Q: What surface of the target does this minibinder cover?

A: The target is a KOW domain-containing protein from Clostridia. The 91-residue helical binder covers a patch of strands and loops rich in lysine and arginine, along with a neighboring loop that presents leucine, alanine, glycine and histidine. All structures here, and all verdicts on whether a replacement helps, harms or preserves binding, are computed rather than measured.

Q: The target sequence is: MVEFKEAGLVKSLAGHDKNELYIIISVQGEYVYLSDGRKHPLSKQKRKNRKHLQLIHEHDETLRKKLTEGAAVRDEEIAGFIRSRRQ

The starting binder is: QDIEDEIENAAEDALADIDMAAMLQAVGEGGGEELAEAIIAQYEQMYEQQEEPEGESEEARFRRRTRRYIRYELRFFRRELREARRARRAQ

A model of the two together, with the target as the first chain:
Amino acid sequence: MVEFKEAGLVKSLAGHDKNELYIIISVQGEYVYLSDGRKHPLSKQKRKNRKHLQLIHEHDETLRKKLTEGAAVRDEEIAGFIRSRRQ
Amino acid sequence: QDIEDEIENAAEDALADIDMAAMLQAVGEGGGEELAEAIIAQYEQMYEQQEEPEGESEEARFRRRTRRYIRYELRFFRRELREARRARRAQ
């Protein structure tokens, strides 16, 4: 099945940020580091347990390639992708 | 600023054994609802009975805020389970 990996789109299942969308920036064990390019920019990533996230089987191929290869990614790119998926 | 992130991280750690994604999947497939609700209720009772930390130190305030956030999270977990059950039964 689809795995938690870079550029994956996730939705929060709990807490004050329930139903908020994020992009996976990196994975560390049970935890993933997330960004939405706005309240949680790349410089202030949010950490959540994968057990508290719903993985959405969508991704931006360009973002995934950049994150996987360690290329520079901008907050605007992340926010733009998420905005396009909310509509 | 960073204190809010620390509170959220502490709550994530405290609730790490609750596999909400697996529980929602099981409920959506028609199984495990009673076990999932019992687990959430057990956590709710544990934190409801816990005395609120006292004092005016930053550590005491952090522990109070963290406890309140955990209880808030548990209420959302319970609501999500109910919504998943309702959605399945409407099929």

What does the binder's D13 touch, and how does D13->E fare?

A: D13, in helix 1, hydrogen-bonds to the target's Y31 and forms a salt bridge with its R47. The candidate is predicted to bind worse than the start. No reliable pose emerges, so its contacts are unknown. Glutamate keeps the charge, which suggests that its extra methylene puts the carboxylate out of position.

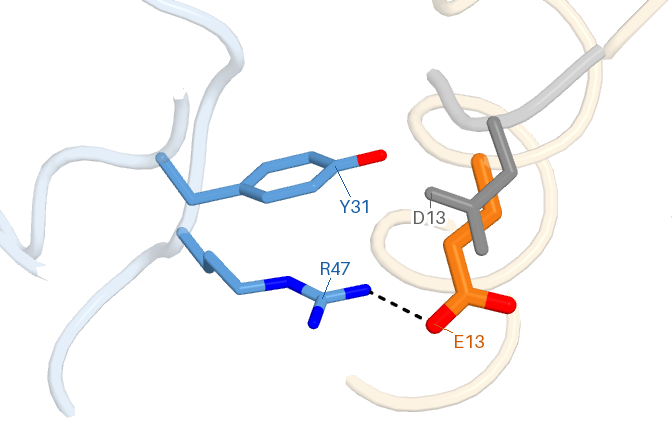
D13->E beside target Y31 and R47, with the old side chain gray, the new one orange and target residues blue. Dashes in these pictures mark polar contacts in a single prediction; the description keeps to bonds found in a majority of the models.

Q: What about its neighbor, with E12->G?

A: E12 lies against the target's K48, pairs with its charge, and hydrogen-bonds to H52 and the backbone of N49. With glycine, predicted affinity is far lower, and the binder cannot be placed with confidence. Glycine has no side chain to make those bonds, and it may also loosen helix 1.

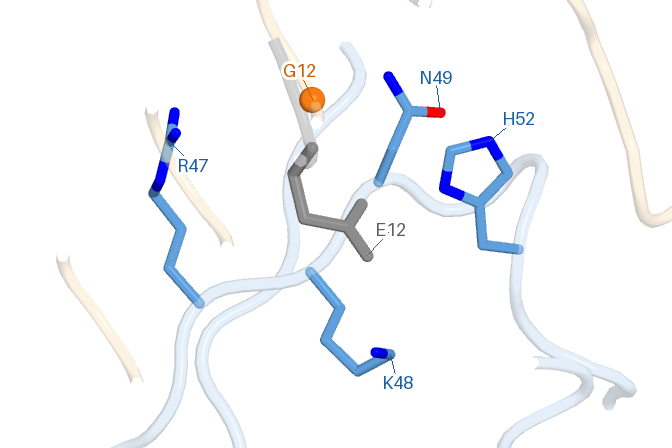
E12->G laid onto the earlier pose, with target R47, K48, N49 and H52.

Q: How does D13->S compare with the start?

A: This again replaces the aspartate that links target Y31 and R47, and the candidate is predicted to bind much worse. There is no dependable structure to inspect, but a short, neutral serine cannot form the salt bridge. Taken with the glutamate result, this suggests that both charge and reach matter here.

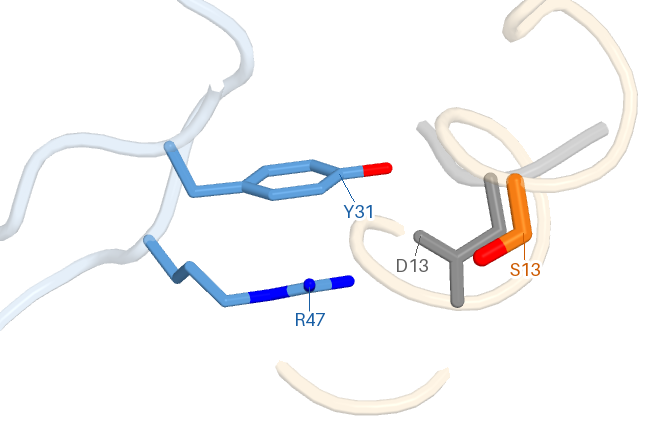
D13->S laid onto the earlier pose, with target Y31 and R47.

Q: What happens in helix 4 with F76->S?

A: F76 rests on the target's G15. Serine is predicted to bind better, and this candidate becomes the current lead. S76 hydrogen-bonds to the backbone of G15, although the binder's Y69 loses a hydrogen bond to target H16. Glycine leaves its backbone accessible, so a small polar partner plausibly suits it better than an aromatic ring.

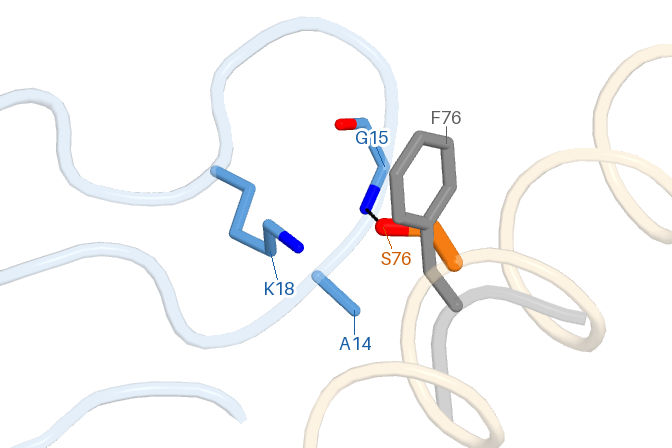
F76->S with target A14, G15 and K18.

Q: With S76 carried forward, what does F77->Q do?

A: F77, also in helix 4, sits against the target's A14. The replacement is predicted to be strongly deleterious and yields no trustworthy pose. A polar amide is probably a poor substitute for the ring on this nonpolar part of the loop.

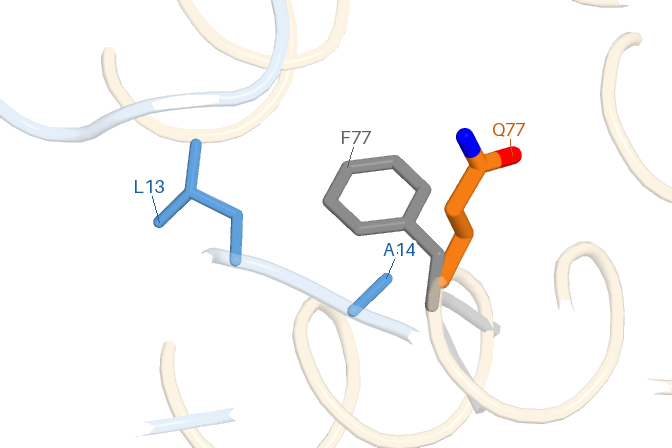
F77->Q laid onto the earlier pose, with target L13 and A14.

Q: And S76->E?

A: S76 supplies the hydrogen bond to the backbone of target G15. Predicted affinity is lower with glutamate, so serine stays. E76 only grazes target A14 and G15, and the missing hydrogen bond is the likely cost.

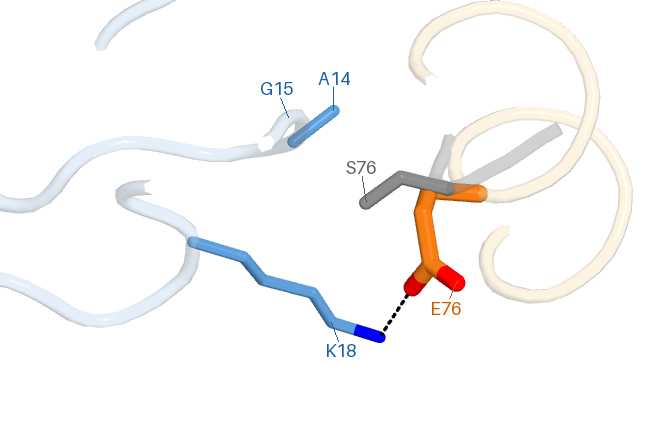
S76->E with target A14, G15 and K18.

Q: What does M20->F change in helix 2?

A: In the current lead, M20 nestles against target L13, A14 and H52, while its backbone hydrogen-bonds to that of K51. Predicted affinity is about the same, and methionine is kept. The binder adopts a different pose, however, with F20 against target R47. The rigid ring may not fit where flexible methionine does, and a similar outcome need not mean a similar interface.

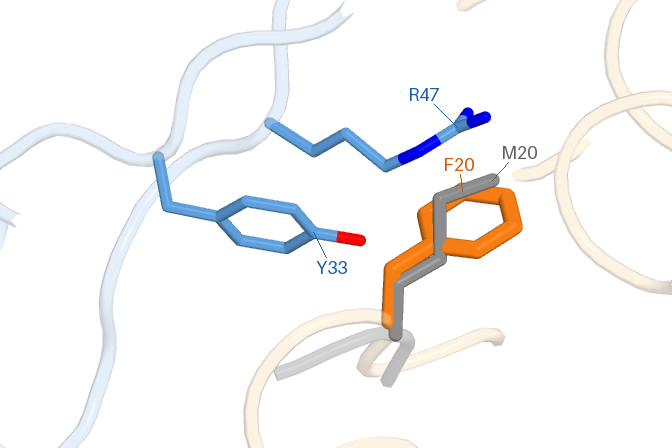
M20->F with the old binder laid onto the new pose, showing target Y33 and R47.

Q: Back in helix 1, how does E12->D fare?

A: E12 touches target K48 and H52, with a salt bridge to the former and hydrogen bonds to H52 and the N49 backbone. Aspartate is predicted to be beneficial and joins S76 in the current lead. D12 keeps both hydrogen bonds and lies against K48 and N49. The salt bridge disappears, as does the contact between binder F77 and target A14. The shorter side chain may hold its hydrogen bonds with less flexibility to give up.

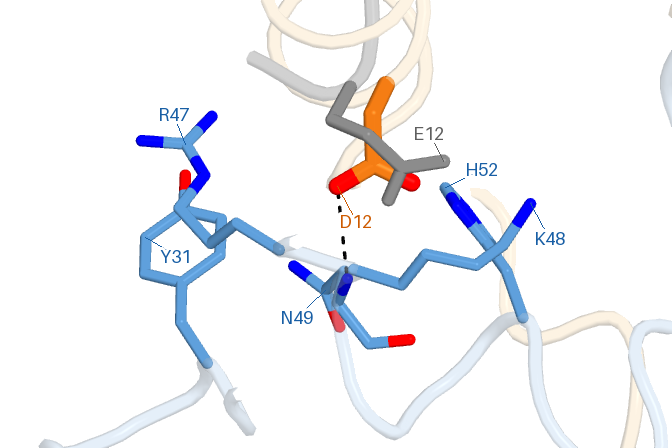
E12->D with target Y31, R47, K48, N49 and H52.

Q: What follows from D12->S?

A: D12 touches target K48 and N49 and bonds to H52 and the N49 backbone. The serine candidate is predicted to bind far worse, and its placement is uncertain. A lone hydroxyl probably cannot stand in for a carboxylate that accepts two hydrogen bonds in positively charged surroundings.

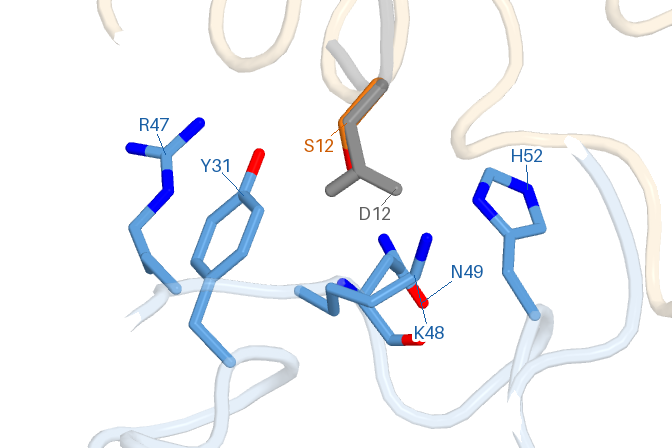
D12->S laid onto the earlier pose, with target Y31, R47, K48, N49 and H52.

Q: And D12->A?

A: The same aspartate, with its bonds to target N49 and H52, gives way to a methyl side chain. Predicted affinity is much lower, with no convincing pose, so D12 stays. Since alanine favors helices, the missing carboxylate explains the glycine, serine and alanine results better than helix stability does.

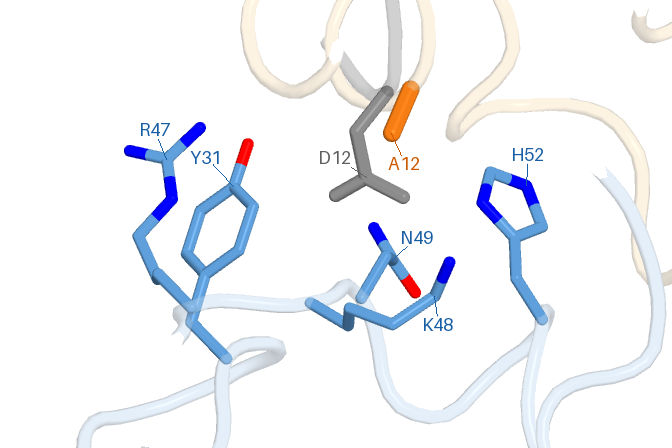
D12->A laid onto the earlier pose, with target Y31, R47, K48, N49 and H52.

Q: What is the effect of A16->Y?

A: A16, in the loop after helix 1, hydrogen-bonds through its backbone to target K51. Tyrosine is predicted to be highly deleterious. Y16 keeps that bond and reaches target E30 and Y31, and binder F77 regains its contact with A14. However, binder N9 loses its backbone hydrogen bond to target R47. The large ring may nudge helix 1 out of place, at a cost the added contacts do not repay.

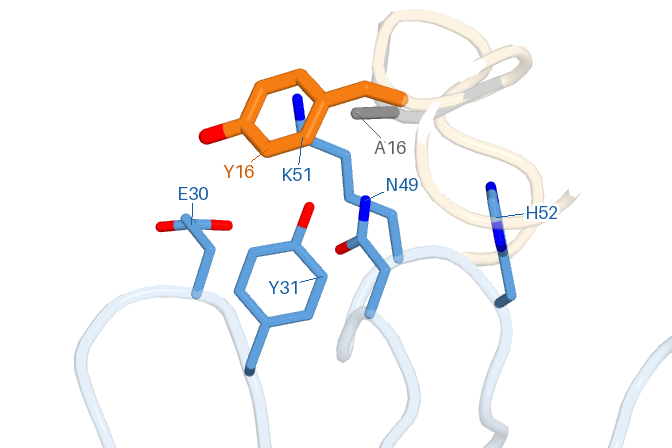
A16->Y with target E30, Y31, N49, K51 and H52.

Q: What about N9 itself, with N9->E?

A: N9, in helix 1, leans on target R47 as well as making that backbone hydrogen bond. This candidate is predicted to bind much worse than the current lead and has no well-defined pose. An acid near arginine might look attractive, and the contacts do not explain the result. One possibility is repulsion on a helix already crowded with acids.

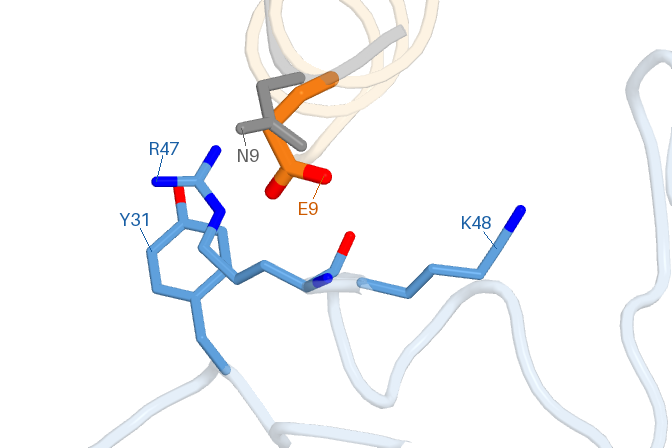
N9->E laid onto the earlier pose, with target Y31, R47 and K48.

Q: How does E73->M turn out?

A: E73, in helix 4, touches target G15 and has no salt bridge across the interface. Predicted affinity is higher with methionine, so the current lead now carries E12->D + E73->M + F76->S. M73 settles against target A14, and binder S76 gains a contact with target K18. A flexible nonpolar chain likely suits the alanine methyl group and avoids the cost of stripping water from an unpaired charge.

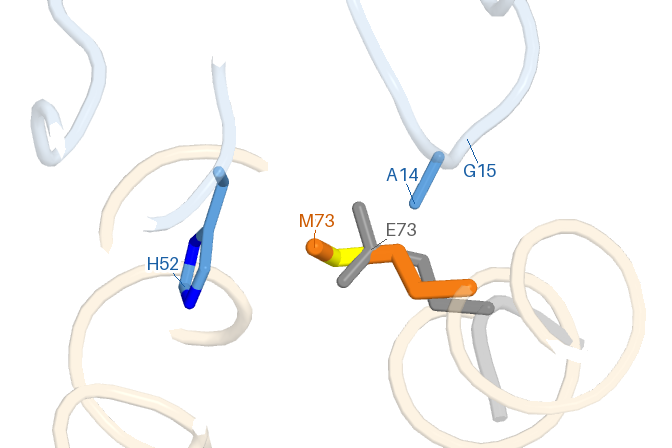
E73->M with target A14, G15 and H52.

Q: In that setting, what does S76->W do?

A: S76 now touches target K18 while bonding to the G15 backbone. The tryptophan candidate is predicted to bind worse. Its ring lies against target A14 and K18, but that packing apparently does not make up for the lost hydrogen bond. Binder E80 also stops packing against K18.

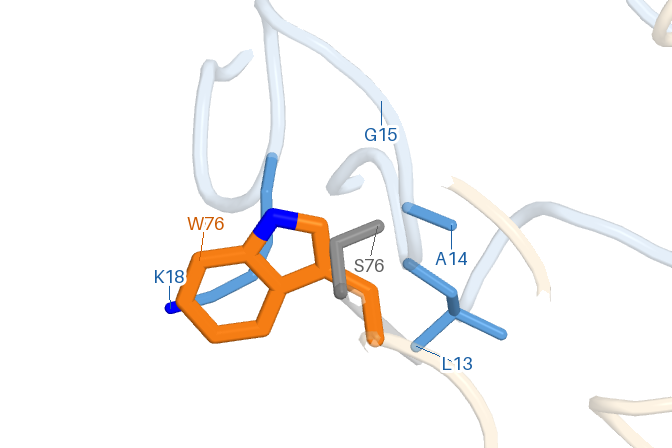
S76->W with target L13, A14, G15 and K18.

Q: And E83->A, farther along helix 4?

A: E83 has no lasting contact with the target. The replacement is predicted to be neutral and is not carried forward. A83 makes no steady contact either, which fits a position outside the interface.

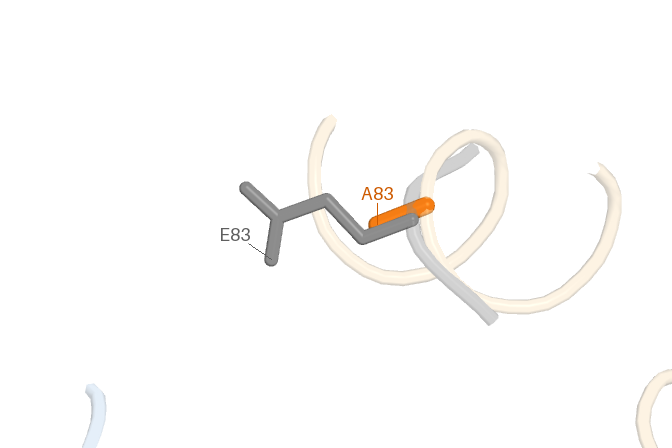
E83->A, with no target residue close enough to be drawn.

Q: What does S76->F do in the current lead?

A: It restores the starting residue in place of the serine that engages target G15 and K18. Predicted affinity is far lower. F76 touches K18 but makes no bond to G15. Glutamate, tryptophan and phenylalanine all lack that bond, which supports it as the source of serine's advantage. Size alone cannot be the explanation, since the larger tryptophan is predicted to cost less.

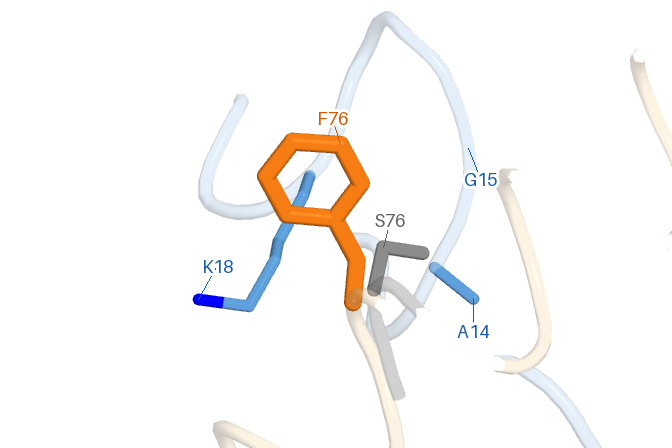
S76->F with target A14, G15 and K18.

Q: Which candidate ranks highest overall?

A: The one carrying E12->D + E73->M + F76->S. It is predicted to bind far better than the start, and its interface is modelled with confidence.

Its sequence is: QDIEDEIENAADDALADIDMAAMLQAVGEGGGEELAEAIIAQYEQMYEQQEEPEGESEEARFRRRTRRYIRYMLRSFRRELREARRARRAQ

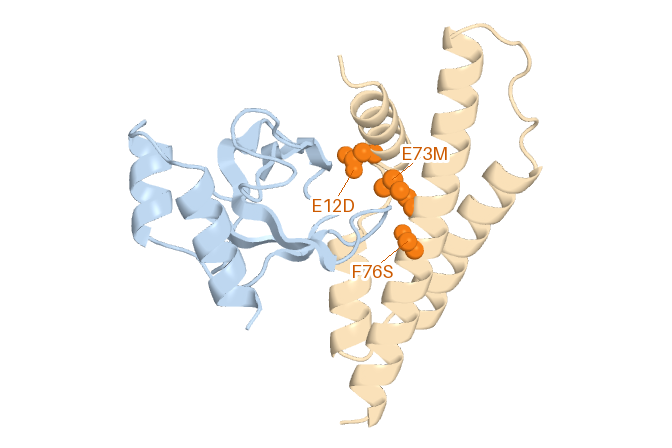
The whole final complex, with the target pale blue, the binder pale orange and the side chains that differ from the start as orange spheres.

Q: What does this target want from a binder?

A: On the basic patch, the predictions favor short acids in helix 1: D12 for the target's H52 and N49 backbone, and D13 for its Y31 and R47. Neutral asparagine is preferred to glutamate at binder position 9. Nearby, the backbones of binder L15, A16, I18, M20 and A21 hydrogen-bond to target K51 or H52.

At the target's L13 and A14, the predictions favor nonpolar side chains, supplied by binder M73 and F77 alongside M20 and L24. Target G15 is best matched by a small hydrogen-bonding serine at binder position 76. Binder Y69 and Y72 cover G15 and H16, while binder D2, E8 and E80 pair with target K44, K46 and K18, though no replacement tests those positions.

The predictions argue against removing or lengthening the acids at binder positions 12 and 13, placing tyrosine at 16, putting an aromatic ring or glutamate at 76, and trading the ring at 77 for a polar amide. Across this surface, they tend to favor well-placed hydrogen bonds over added bulk.